# Side-chain swaps in a minibinder against a DUF1493 protein

The target was a DUF1493 domain-containing protein from Sphingobacterium.

Target sequence: MKTVYGDVERSVTLTRNIMHNKWINFLERHLGKHEIAGLSDEMEIEGDLGISGEDGYEFFEDFCTTFNIKTNGNKADDFFHPEPSFDIFNLLFLKRDVGQKKKLTIGMLKNIIVQGSF

Starting binder sequence: MIEARITIPELDGKDYVIYVIFRLDEDGDATVLFPYVYEETEDGELIQLPDPFVNPENMALVDYVEENPDDYDVTYRRLN

Here is the predicted structure of the unmutated complex.
């Protein structure tokens, strides 16, 4: 066990640095440096990090493209609320009927990367 | 997919557990996806520490284990 881990150590370190950079570069495209420094796996992309609407769409597409994720029918609309609307019709009727969105946390993103799919 | 579990007893008065999730290719080279660092309480509960990729102190723990692989008990488990 220890010998196997030690024999792999050089390759593991190199590959980890590539994923480390890829993860940080992805986060920097969507978050500020202060948000990244304080990031935890429990943080929700929409609820805690404030990413929704068109930003949510861009986040979802960038995530799936960057990490080559199979969506399995999942779409950005499943996770992110649309931009707020000042249309009085939307305020009166659609706001009442806006259903629950699926939660998406930092920890869930990591698991999706590990699995390669939603 | 393989999970390596490394235990670090009594480092500066604390116990740590590190998980590394990685994949082996056809040549046997490992691709590490994410490391995870936990502090183990006296009751045996694991408290997840901040992500090593964004926290230098926790990354230093991962680096120390990687530099001293024979000093720690490592257990491997296949994941699906």
């Amino acid at each position: 066990m220890k010998t196997v881990y030690g024999d792999v150590e050089r390759s593991v370190t190199l590959t980890r640095n590539i994923m480390h950079n890829k993860w940080i570069n992805f986060l920097e495209r969507h978050l500020g440096k202060h948000e990244i420094a304080g990031l935890s796996d429990e943080m929700e992309i929409e609820g805690d990090l404030g990413i929704s609407g068109e930003d949510g769409y861009e986040f979802f597409e960038d995530f799936c493209t960057t990490f080559n994720i199979k969506t399995n029918g999942n779409k950005a609309d499943d996770f992110f609320h649309p931009e707020p609307s000042f249309d009085i019709f939307n305020l009166l009727f659609l706001k009442r009927d806006v259903g629950q969105k699926k939660k998406l946390t930092i920890g869930m993103l990591k698991n999706i990367i590990v699995q390669g799919s939603f | 997919m393989i999970e390596a579990r490394i235990t670090i007893p009594e480092l500066d008065g604390k116990d740590y557990v590190i998980y590394v999730i990685f994949r082996l290719d056809e040549d046997g080279d490992a691709t590490v996806l994410f490391p995870y660092v936990y502090e183990e309480t006296e009751d045996g509960e694991l408290i997840q520490l901040p992500d090593p990729f964004v926290n230098p102190e926790n990354m230093a723990l991962v680096d120390y284990v990687e530099e001293n692989p024979d000093d720690y008990d490592v257990t491997y488990r296949r994941l699906n």

All structures and binding outcomes described here were computed, not measured.

Design 1. The swap Y36D replaced a tyrosine on the binder's third strand that only grazed the target's Asp41, Lys110 and Asn111. The design ranked far lower than the starting binder, which remained the running best. No reliable bound arrangement emerged, so the new contacts were unknown. The aspartate may have been repelled by the target's Asp41, or the binder may have needed the ring to support its own sheet.

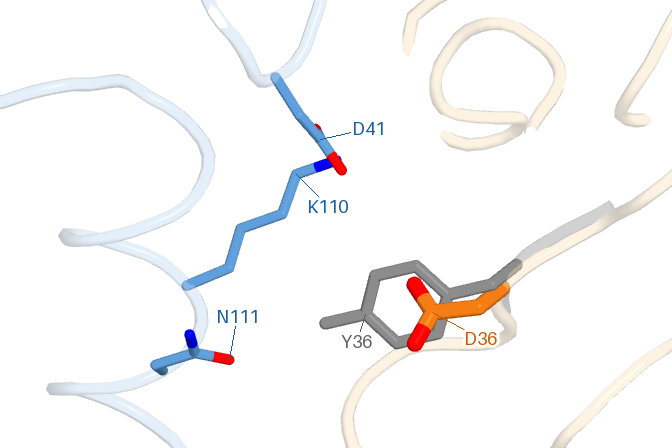
Y36D near target Asp41, Lys110 and Asn111, with the old side chain in gray, the new one in orange and target residues in blue. Dashes in these pictures mark polar contacts in a single prediction; only those that persist from model to model count as bonds in the text.

Design 2. F53Y added a hydroxyl to a binder loop phenylalanine that lay against the target's helical Arg16, Met19, His20 and Trp23 and made a backbone hydrogen bond to His20. The result was a large predicted gain, and this design became the running best. Tyr53 kept the same contacts, while the binder's nearby Asp51 gained a hydrogen bond to target Trp23. The loop may have settled more favorably in this setting, though so small a change in contacts did not fully explain the gain.

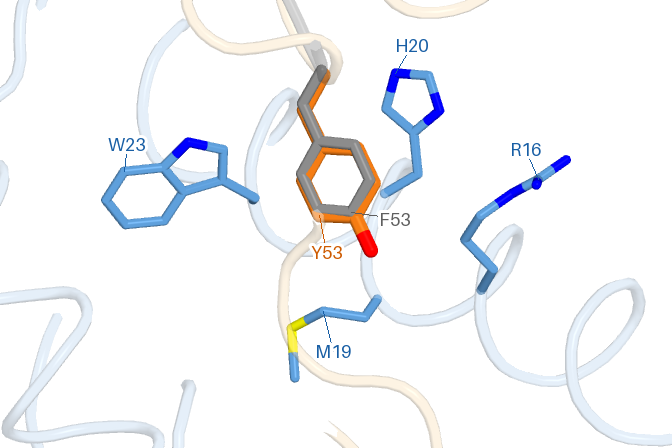
F53Y with target Arg16, Met19, His20 and Trp23.

Design 3. On the binder's fifth strand, Y76D exchanged a tyrosine resting on the target's Val4 and Tyr5 for aspartate. This design was predicted to bind more weakly than the running best and was dropped. Asp76 had no lasting contact with the target, although the binder's Arg23 gained a hydrogen bond to the backbone of target Val114. A short, charged side chain was probably a poor substitute for a ring that covered nonpolar surface.

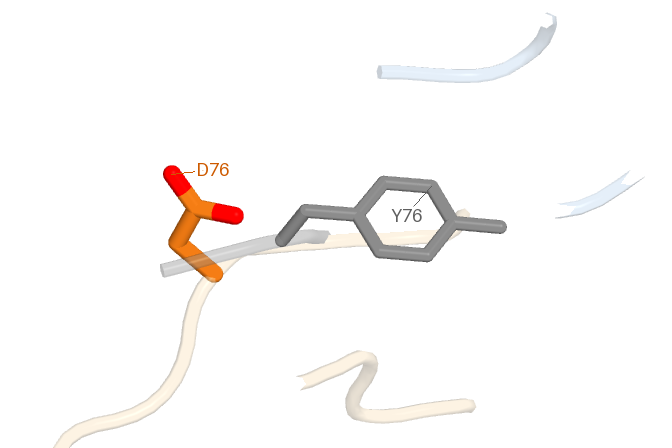
Y76D, with the old binder laid onto the new pose and no target residue near enough to draw.

Design 4. Y76L put leucine in place of the same binder tyrosine, the partner of target Val4 and Tyr5. It underperformed the running best in silico, so Tyr76 stayed. Leucine still reached Val4 but no longer met Tyr5. Together with the aspartate result, this suggested that nonpolar character alone was insufficient and that the ring's reach and broad face mattered.

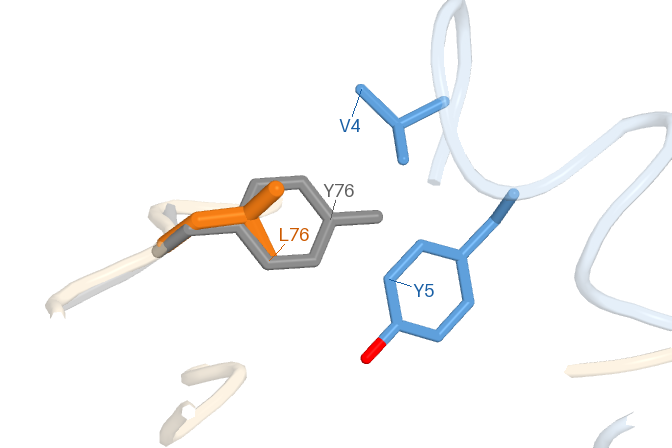
Y76L beside target Val4 and Tyr5.

Design 5. V62E introduced a charge into the binder's helix, at a valine that lightly brushed the target's Arg16. The design was expected to be a much weaker binder than the running best and was set aside. It could not be placed on the target with confidence. Although glutamate can pair with arginine, the valine may have helped seat the helix against the binder's own sheet, where burying a charge would be costly.

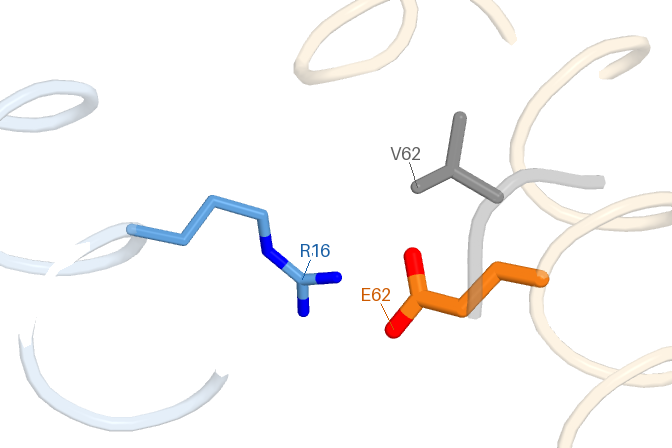
V62E near target Arg16, with the variant laid onto the earlier design's pose.

Design 6. F34I changed a phenylalanine on the binder's third strand that nestled among the target's Trp23, Lys110 and Ile113. A large predicted loss followed, and the running best kept Phe34. The modelled complex was too uncertain for its contacts to be read. Isoleucine is also hydrophobic, but it is shorter and branches near the backbone, so it probably could not fill the space between target helices as the flat ring had.

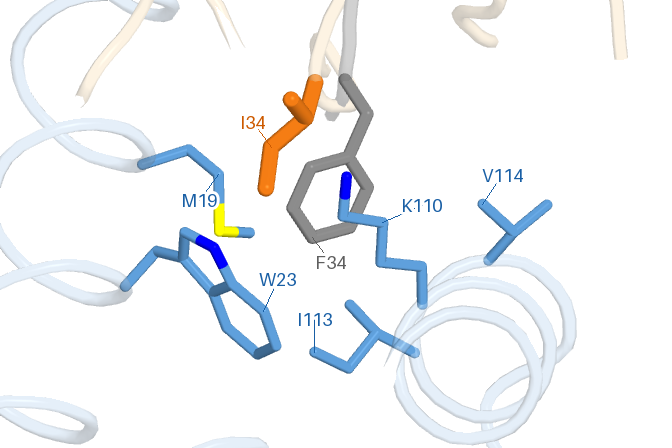
F34I laid onto the earlier design's pose, with target Met19, Trp23, Lys110, Ile113 and Val114.

Design 7. A30H enlarged an alanine on the binder's third strand whose backbone formed a hydrogen bond with the target's Thr15. The design ranked about level with the running best and was not carried forward. His30 leaned on target Val8, and the bond to Thr15 was gone. The new packing may have roughly offset the lost bond.

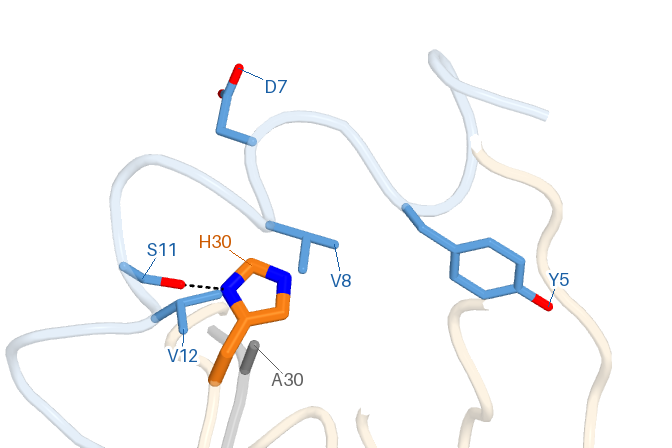
A30H with target Tyr5, Asp7, Val8, Ser11 and Val12.

Design 8. In the binder's helix, E66I replaced a glutamate that formed a salt bridge with the target's Arg16. Predicted binding was essentially unchanged, and the running best retained Glu66. Ile66 lay against target Val12, while the binder's Glu67 picked up a backbone hydrogen bond to target Glu9. Exposed salt bridges often contribute little because water competes for both charges, so these new contacts plausibly made up the difference.

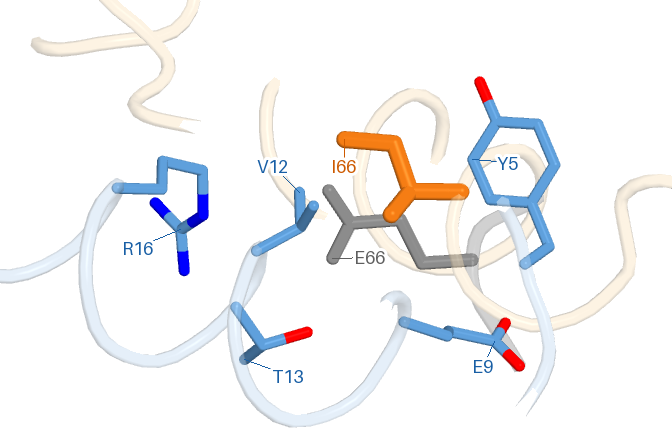
E66I with target Tyr5, Glu9, Val12, Thr13 and Arg16.

Design 9. Y53L removed the ring from the binder's loop tyrosine, which contacted target Arg16, Met19, His20 and Trp23 and bonded through its backbone to His20. This design was predicted to bind far more weakly than the running best and was discarded. No trustworthy complex was obtained. Leucine probably offered too little flat surface to span this stretch of target helix, with its histidine and tryptophan rings.

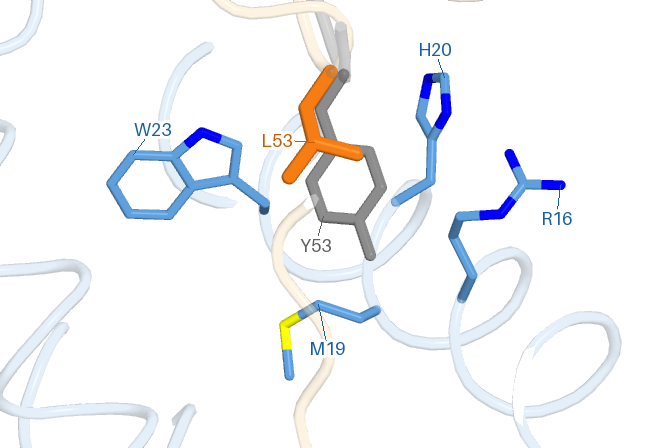
Y53L alongside target Arg16, Met19, His20 and Trp23.

Design 10. P9L replaced a proline on the binder's first strand that had no persistent contact with the target. The design ranked higher and became the running best, now carrying F53Y+P9L. Leu9 did not engage the target either, but the binder shifted position. Its Glu3 formed a salt bridge with target Arg10, and its Arg5 and Phe22 met target Leu14. Binder Met1 left target Val114, and binder Ala30 exchanged its earlier hydrogen bond to target Thr15 for one between the two backbones. The benefit was presumably indirect: proline restricts the backbone and lacks an amide hydrogen, so replacing it may have let the strand adjust.

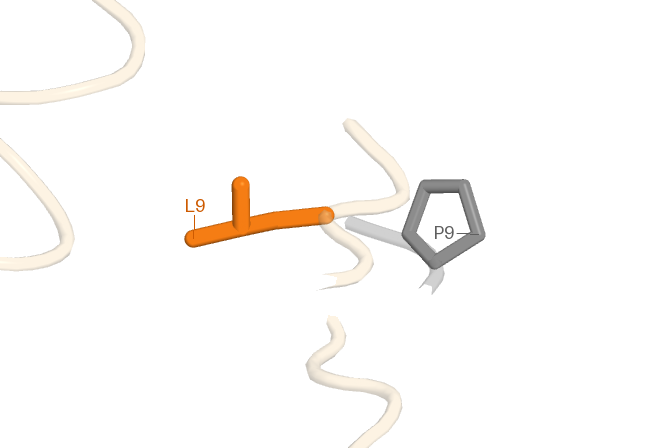
P9L, with the old binder laid onto the new pose and no target residue within drawing distance.

Design 11. D51L altered a binder loop aspartate that accepted a hydrogen bond from target Trp23, paired with target Lys110 and sat near the like charge of target Asp41. The swap brought a large predicted loss against the running best and was not kept. The binder's placement became uncertain. Leucine removed the possible repulsion, but a greasy side chain was likely ill suited to a spot lined with charged and hydrogen-bonding groups.

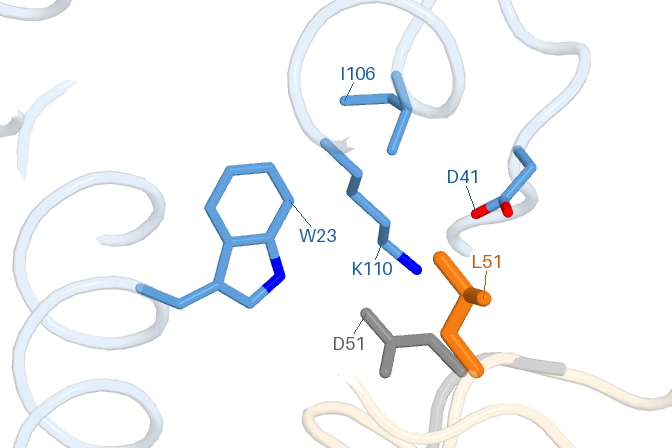
D51L laid onto the earlier design's pose, with target Trp23, Asp41, Ile106 and Lys110.

Design 12. F34Y added a hydroxyl to the binder's Phe34, which by then touched target Met19, Trp23, Lys110 and Ile113. The design was expected to be a weaker binder, leaving the running best unchanged. Tyr34 kept Trp23 and Lys110 but lost Met19 and Ile113, and the binder moved. Its Glu3 turned from target Arg10 to target Tyr5, its Ile2 reached target Val114, and its Arg5 and Phe22 left target Leu14. The largely nonpolar site probably accommodated a polar tip poorly. With the isoleucine result, this pointed to a close fit for phenylalanine.

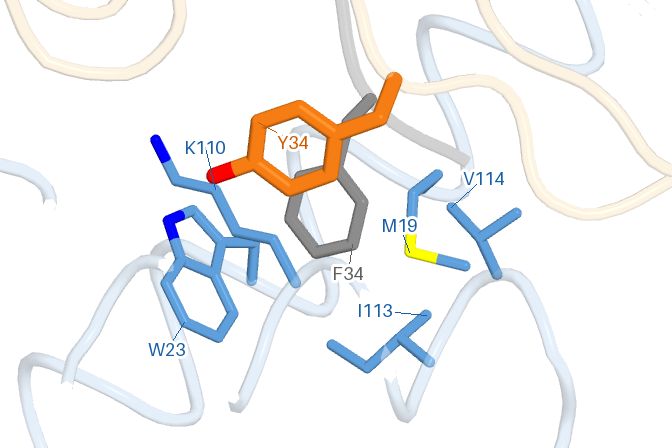
F34Y among target Met19, Trp23, Lys110, Ile113 and Val114.

Design 13. Y53F restored the original residue at the binder's Tyr53, which now rested on target Met19, His20 and Trp23 and retained its backbone bond to His20. It performed about the same in silico as the running best, which kept tyrosine. Phe53 made those same contacts and also touched target Arg16. The hydroxyl's earlier advantage therefore seemed to depend on context, and may have faded once P9L had shifted the binder.

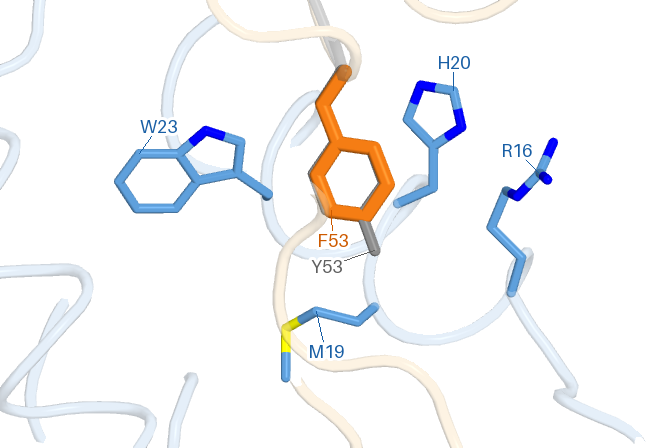
Y53F with target Arg16, Met19, His20 and Trp23.

Design 14. Y53M substituted a flexible chain for the binder ring that lay on target Met19, His20 and Trp23. The design ranked lower than the running best and went no further. Met53 preserved the backbone hydrogen bond and the packing with His20 and Trp23, but missed Met19. Methionine may mould itself to this surface more readily than leucine, yet neither appeared to replace the coverage of an aromatic ring.

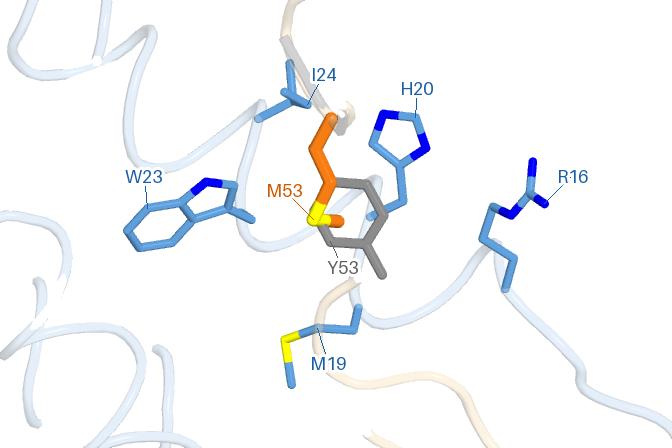
Y53M with target Arg16, Met19, His20, Trp23 and Ile24.

Design 15. D51N neutralized the binder aspartate that bonded to target Trp23 and Lys110 near target Asp41. There was no clear predicted gain or loss, and Asp51 stayed in the running best. Asn51 only skimmed Lys110, and the binder's Val54 lost contact with target Ile24. Relief from repulsion by Asp41 may have balanced the lost bonds. Set beside the leucine result, this suggested that polarity mattered more here than charge.

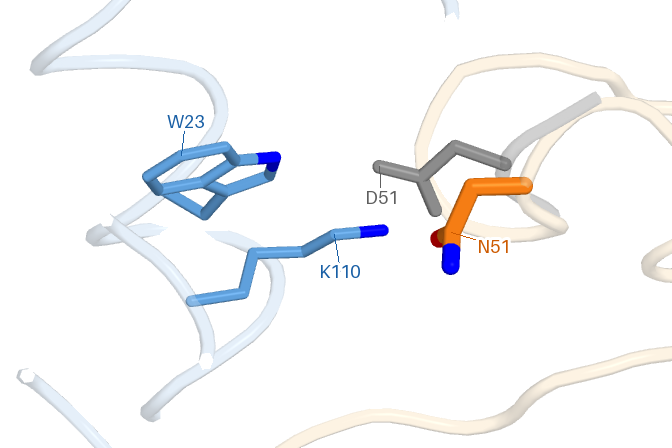
D51N near target Trp23 and Lys110.

Design 16. On the binder's first strand, E3Y replaced the glutamate that formed a salt bridge with target Arg10. The design ranked on a par with the running best and was not adopted. Tyr3 found no stable partner, and the binder's Arg5 and Phe22 came away from target Leu14. Binder Val32 gained contact with target Val12, and binder Ala30 traded its backbone-to-backbone bond with target Thr15 for another hydrogen bond to that residue. The salt bridge seemed dispensable, perhaps because this target loop allowed several comparable arrangements.

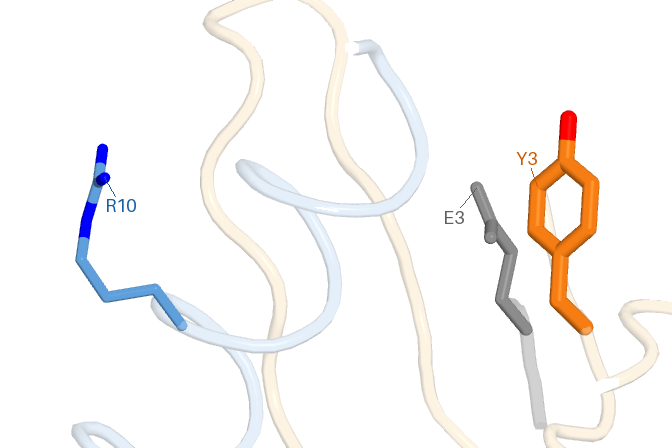
E3Y beside target Arg10.

The best design overall was design 10, carrying F53Y+P9L. It was predicted to bind far more tightly than the starting binder, and its interface was modelled with confidence.

Final binder sequence: MIEARITILELDGKDYVIYVIFRLDEDGDATVLFPYVYEETEDGELIQLPDPYVNPENMALVDYVEENPDDYDVTYRRLN

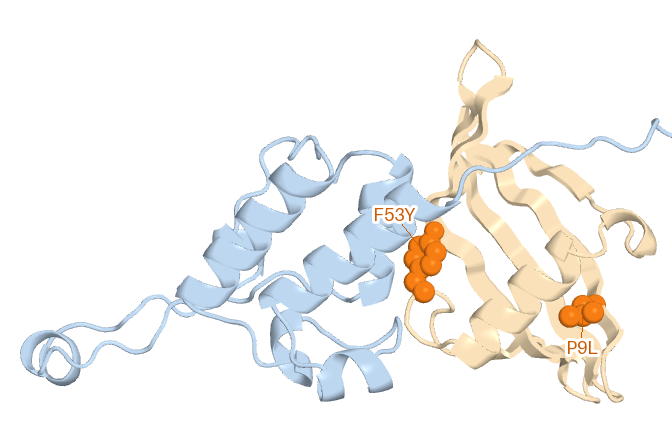
The whole final complex, with the target in pale blue, the binder in pale orange and the side chains changed by F53Y+P9L as orange spheres.

The predictions favored a binder that set aromatic rings against the target's helices. Binder position 34 did best with phenylalanine, fitted among target Met19, Trp23, Lys110 and Ile113. Position 53 called for a ring across target Met19, His20 and Trp23: tyrosine was much preferred at first, while phenylalanine served equally once Leu9 was present. Tyrosine was also favored at binder positions 36 and 76, beside target Lys110 and target Arg10 and Val12 respectively. Position 51 suited a small polar residue, either aspartate or asparagine. Away from the contact surface, leucine was preferred to proline at position 9.

In the final model, the binder's Ala30 and Val32 also paired backbone to backbone with target Thr15, and its Met59, Asp63 and Glu66 gathered around target Arg16. The salt bridges from binder positions 3, 51 and 66 could each be given up with little predicted effect, provided the replacement suited the site. The changes the predictions warned against were acidic residues at binder positions 36, 62 and 76, aliphatic replacements for the rings at 34, 53 and 76, a hydroxyl on the ring at 34, and a nonpolar leucine at 51.